Nanobody design against a Lachnospiraceae PqqD family protein

The target is a PqqD family protein from Lachnospiraceae: MKRYQLRYAAGTYWLSDTNPEGSVIPRPLELNETATEIWKMLEDGKKTEEIAEIFSEGNEGQKKEIQHDIEQFIDQLRQNNIDI

The starting nanobody, numbered sequentially rather than by an antibody scheme, is: QVQLQESGGGLVQAGGSLRLSCAASGRTIRNLIIGWFRQAPGKEREFVAAIEWYPGSTKYVDSVKGRFTISRDNSKNTVYLEMNSLKPEDTAVYYCGAQRFYLGNYYDEGKYDYWGQGTQVTVSS

Every structure and binding outcome here is computed, not measured.

The first trial sets E52L, in CDR2, against the starting parent, and its predicted binding is inferior. Binder E52 lies against target N32 and E33 and hydrogen bonds to the T34 side chain and the backbone of E33 and T34. Leucine cannot make these bonds, which probably outweigh any repulsion between the two glutamates, although the variant yields no reliable pose to inspect. E52 stays.

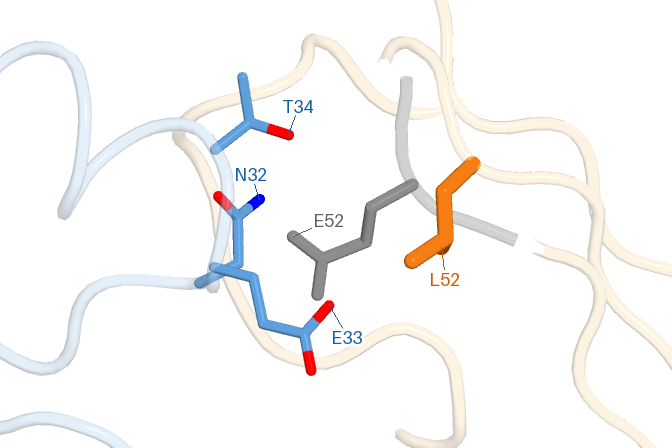
E52L beside target N32, E33 and T34, with the old side chain gray, the new one orange and target residues blue. Dashes in these pictures mark polar contacts in a single prediction; the description keeps to bonds found in a majority of the models.

Once R100S is made in CDR3, the binder is predicted to bind as before. Serine gives up the arginine's contact with target D69, while binder L103 reaches target L29 and binder G104 loses its bond to target N32. The arginine seems dispensable, but nothing is gained and the parent stands.

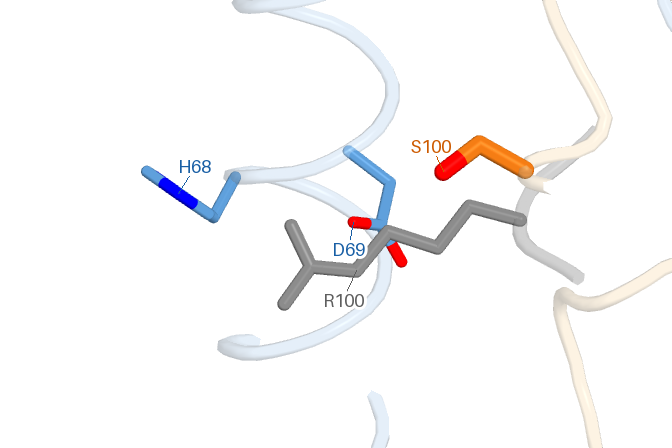
R100S beside target H68 and D69.

Assuming the binder acquires R30I in CDR1, the complex is expected to be far more stable. Arginine forms a salt bridge with target E57 and a hydrogen bond to Q62, whereas isoleucine rests on target I66. Hydrogen bonds also appear from the binder's W53 backbone to target T34 and from binder N105 to target E30. Covering a nonpolar patch is plausibly worth more than polar links that compete with water. This variant becomes the parent.

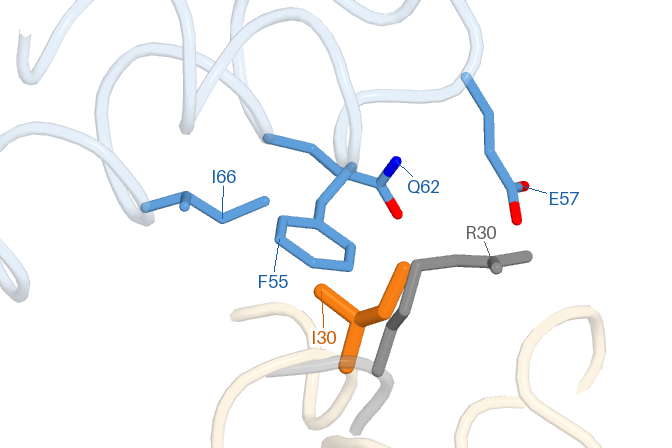
R30I among target F55, E57, Q62 and I66.

The CDR3 replacement N105G is compared with the new parent, and its modelled binding is far inferior. Asparagine hydrogen bonds to target T12 and E30 and lies against N32, while glycine only grazes E30. Binder W53 also loses its hold on target T34 and I38. The missing bonds and a more flexible loop may both contribute, and N105 is kept.

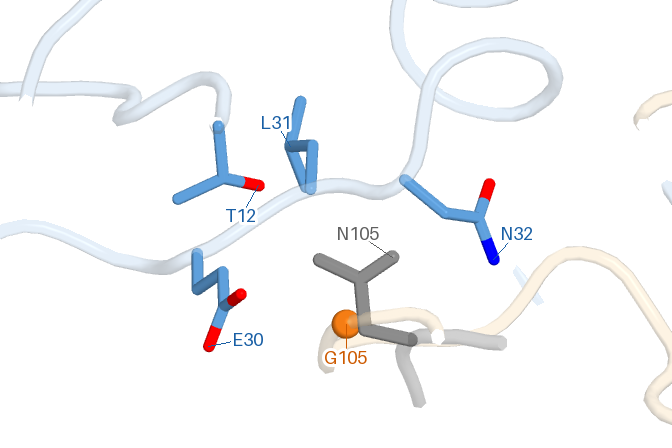
N105G with target T12, E30, L31 and N32.

With N31L in CDR1, the binder is predicted to bind more tightly. Asparagine touches target I66 and hydrogen bonds to D69. Leucine instead settles against target F55, which binder I30 now reaches too. Two adjacent aliphatic side chains appear to suit this aromatic surface well enough to repay the lost bond. N31L joins R30I in the parent.

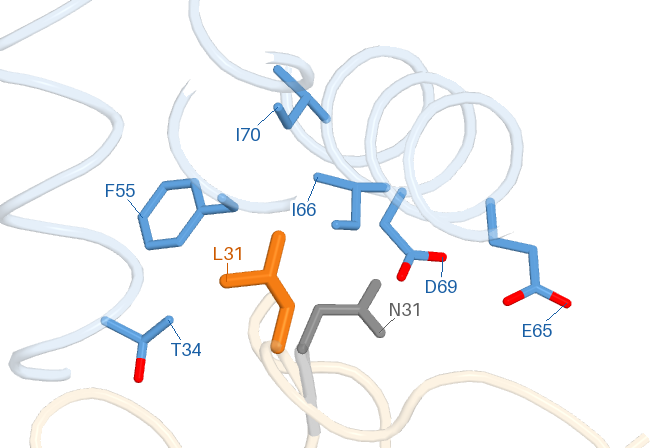
N31L amid target residues including F55, I66 and D69.

If the binder takes on I30M/E52L/F101N, one replacement in each CDR, the complex is expected to be far less stable. Methionine keeps target I66 but loses F55, and leucine lacks the hydrogen bonds of binder E52. Binder F101 covers target T34, A35, I38, D69 and F73, whereas asparagine merely brushes N32 and Q76. Any of these losses could matter, and none of the replacements is kept.

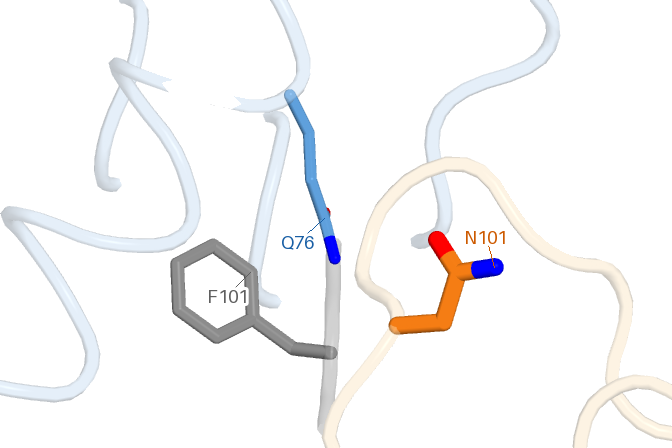
F101N near target Q76, with the old binder overlaid on the new pose.

E52I is set against the parent, and its computed binding is far inferior. Isoleucine hardly reaches target E33 and T34, where glutamate bonds to the backbone. As with leucine, a nonpolar side chain seems ill suited to the polar start of this target helix. The parent is unchanged.

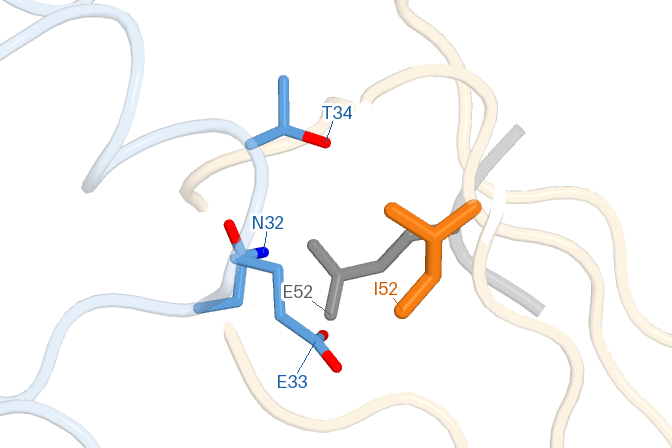
E52I beside target N32, E33 and T34.

Once G26S/I33F/Y102L is introduced, the binder is predicted to bind far more loosely. In the parent, CDR1 residues G26 and I33 only skim the target, while Y102 in CDR3 lies along target D69, Q72, F73 and Q76. Losing that ring could be costly, as could crowding from the new phenylalanine, but without a dependable pose the cause stays open. All three are dropped.

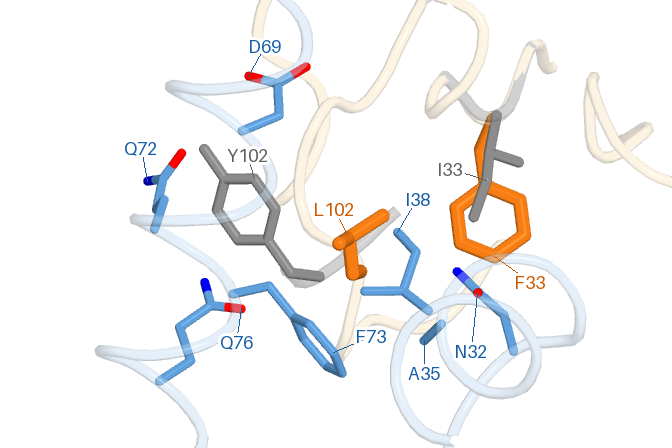
Y102L and I33F with target residues including N32, D69, Q72, F73 and Q76.

Assuming the binder acquires I33V/Y106E/E109P, the modelled complex is more stable. The new side chains explain little. Valine skims target N32 as isoleucine does, and binder position 109 in CDR3 has no lasting contact before or after. Binder position 106 trades faint contacts with target N32 and E33 for a place near the like charge of E30.

The larger changes lie elsewhere. Binder L31 gains target T34 and I66, binder R27 gains target E65, and binder F101 leaves target T34, A35 and I38. This suggests an indirect reseating of the loops, which cannot be credited to any one replacement. All three enter the parent.

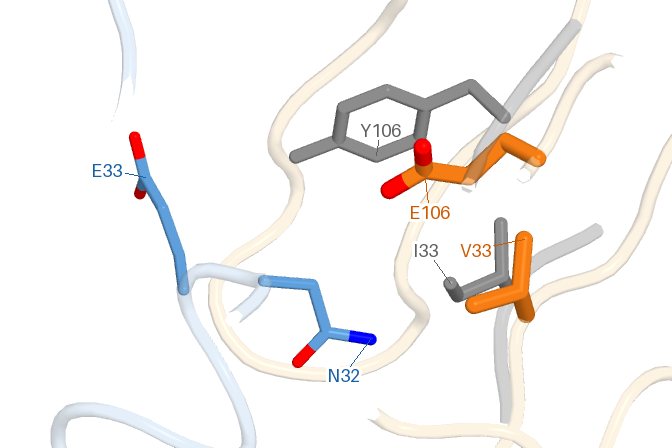
Y106E and I33V with target N32 and E33.

E52H is weighed against this parent, and its predicted binding is far inferior. Histidine retains contact with target N32 and E33 and a hydrogen bond to T34, but lacks the bonds to their backbone. Binder R100 also loses its backbone bonds to target Q72 and Q76. Polarity alone appears insufficient here, and E52 remains.

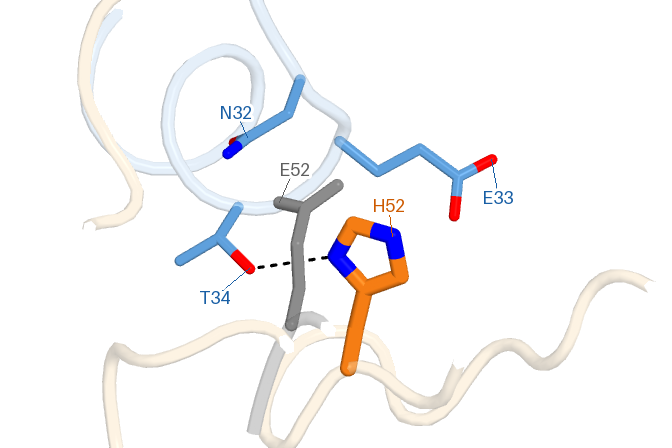
E52H beside target N32, E33 and T34.

With Y54F/F101W/G104A in place, the binder is expected to bind far more loosely. In CDR2, phenylalanine keeps target E37 and the backbone bond to T34 but loses F55. In CDR3, alanine stays marginal, while tryptophan spreads over target T34, A35, I38, I70 and F73 and hydrogen bonds to D69. Meanwhile binder T28 lets go of target E65 and I66. The large ring may gain its place at the expense of CDR1, though this trial does not isolate it. The set is discarded.

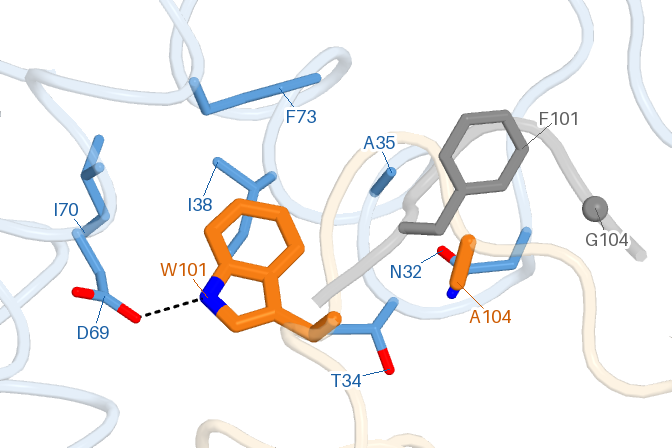
F101W and G104A with target residues including N32, I38, D69 and F73, the old binder overlaid on the new pose.

Should the binder acquire R27S/E52R/F101Y, the complex is predicted to be far less stable. Serine forfeits the CDR1 contact with target E65 and the salt bridge to D69, and tyrosine scarcely meets the target. Binder R52 forms salt bridges with target E33 and E37 but misses the backbone bonds. Complementary charge does not rescue this combination, so the parent stands.

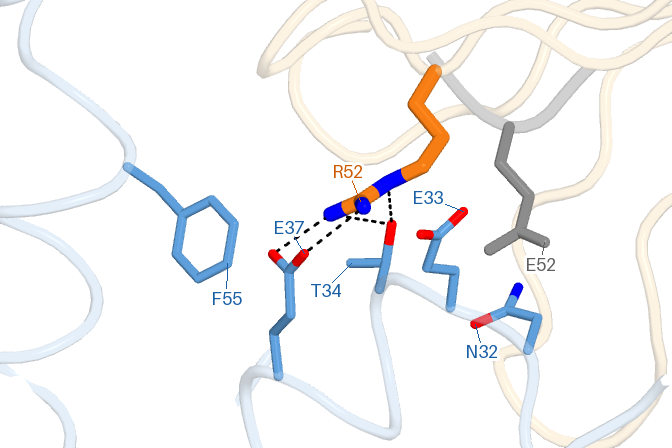
E52R with target N32, E33, T34, E37 and F55.

R100Q is set against the parent, and its computed binding is indistinguishable. By now binder R100 forms a salt bridge with target D69, side-chain hydrogen bonds to H68 and Q72, and backbone bonds to Q72 and Q76. Glutamine bonds to D69 and Q72. Binder F101 returns to target T34, A35 and I38 as binder L31 loses some contacts, perhaps an even exchange. R100 is retained.

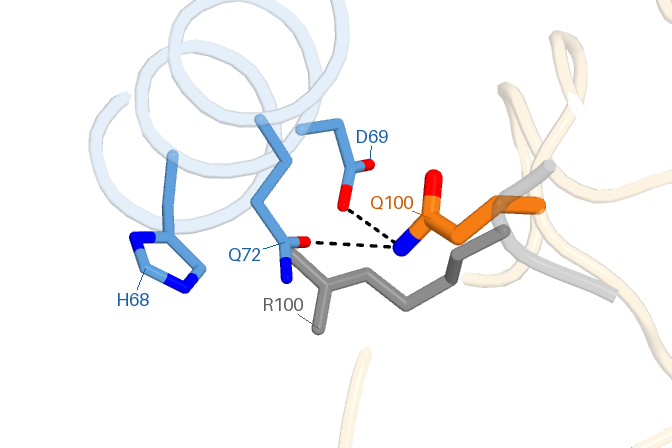
R100Q beside target H68, D69 and Q72.

Once E52Y is made, the binder is predicted to bind far more loosely. Tyrosine leans on target N32 and makes none of the glutamate's hydrogen bonds, while binder R27 and L31 also shed contacts. This again points to the bonds with the target backbone, and the replacement is dropped.

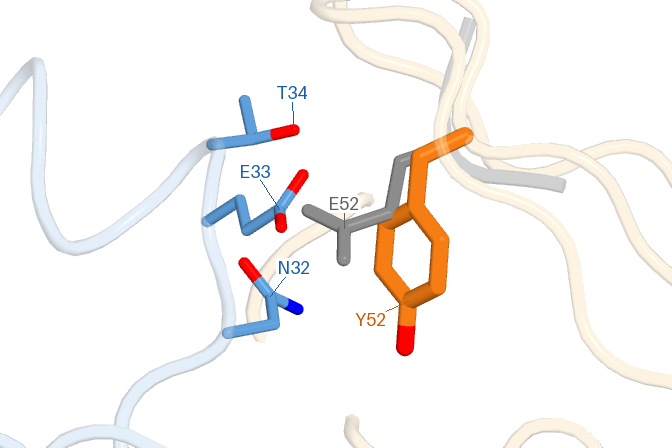
E52Y beside target N32, E33 and T34.

Assuming the binder acquires I30L, the complex is expected to be as stable as before. Leucine covers target F55 and I66 as isoleucine does, although binder L31 slips off target I38 and I70. Nonpolar character seems to matter more here than branching. The parent keeps I30.

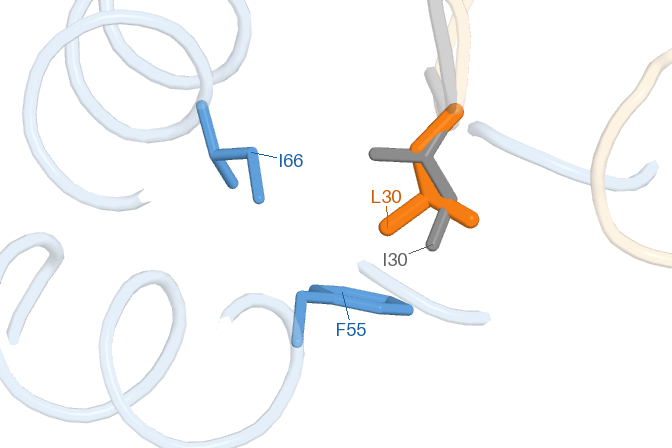
I30L against target F55 and I66.

R100S is now compared with the current parent, and its modelled binding is indistinguishable. Of the arginine's whole network, serine keeps only the backbone bond to target Q76. The other interactions evidently add little net stability, possibly because water competes for them. The parent is unchanged.

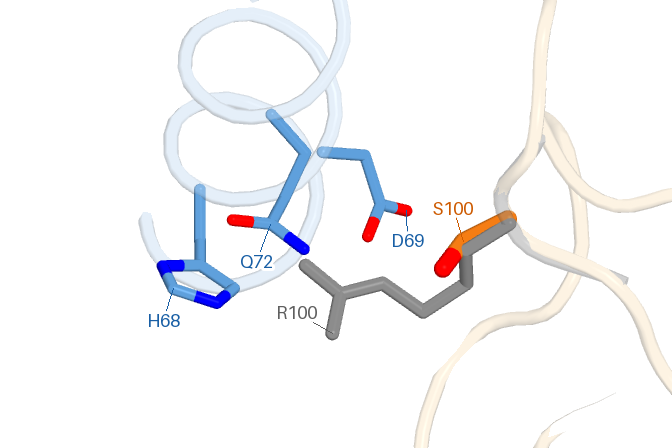
R100S beside target H68, D69 and Q72.

With L32Y/P55S/L103G, spanning all three CDRs, the binder is predicted to bind as before. Binder position 32 only grazes target D69 either way, serine loosens the proline's contact with target E33, and glycine gives up most of the leucine's contact with target L29, F73 and Q76. Binder F101 regains target T34, A35 and I38 as binder L31 partly withdraws, which may offset the losses. These replacements are not carried forward.

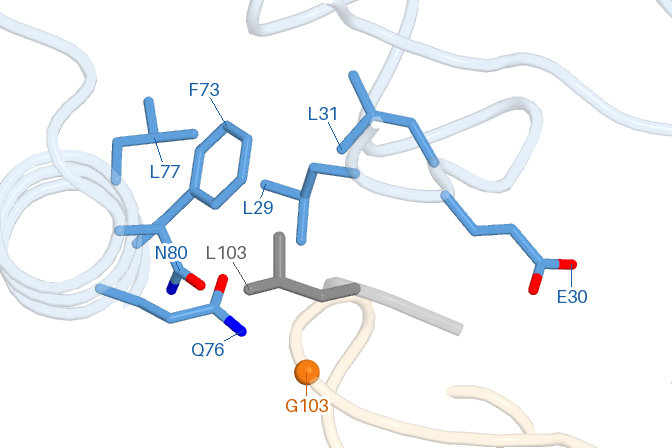
L103G with target residues including L29, F73 and Q76.

The best design overall is R30I/N31L/I33V/Y106E/E109P, predicted to bind far better than the start through a confidently modelled interface: QVQLQESGGGLVQAGGSLRLSCAASGRTIILLVIGWFRQAPGKEREFVAAIEWYPGSTKYVDSVKGRFTISRDNSKNTVYLEMNSLKPEDTAVYYCGAQRFYLGNEYDPGKYDYWGQGTQVTVSS

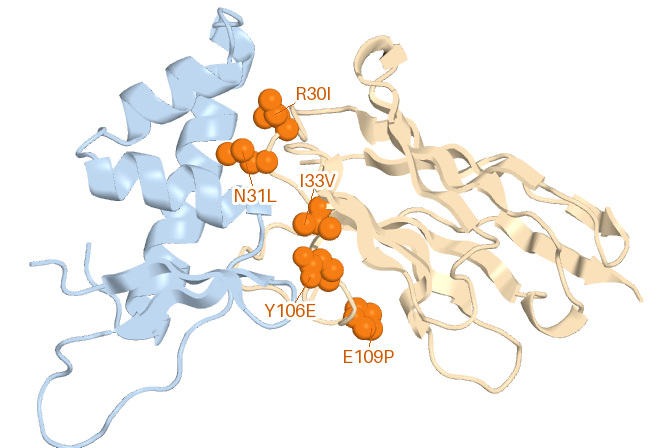
The final complex, with the target pale blue, the binder pale orange and side chains that differ from the start as orange spheres.

Against this target, the predictions favor aliphatic side chains at binder positions 30 and 31, with isoleucine or leucine at 30 and leucine at 31, covering the patch around target F55 and I66. They favor glutamate at binder position 52, bonded to the backbone of target E33 and T34 despite the nearby negative charge. Leucine, isoleucine, histidine and tyrosine each fare worse there, as does a combination containing arginine.

In CDR3, the predictions favor asparagine over glycine at binder position 105. Keeping binder Y54, F101 and Y102 is prudent, although the evidence comes only from combined replacements. Binder position 100 accepts arginine, glutamine or serine, and positions 32, 55 and 103 tolerate the one joint change tried. I33V/Y106E/E109P is supported only as a set. Above all, the predictions argue against accepting new aromatic contacts or salt bridges at the cost of the CDR1 contacts or the bonds that binder E52 makes to the target backbone.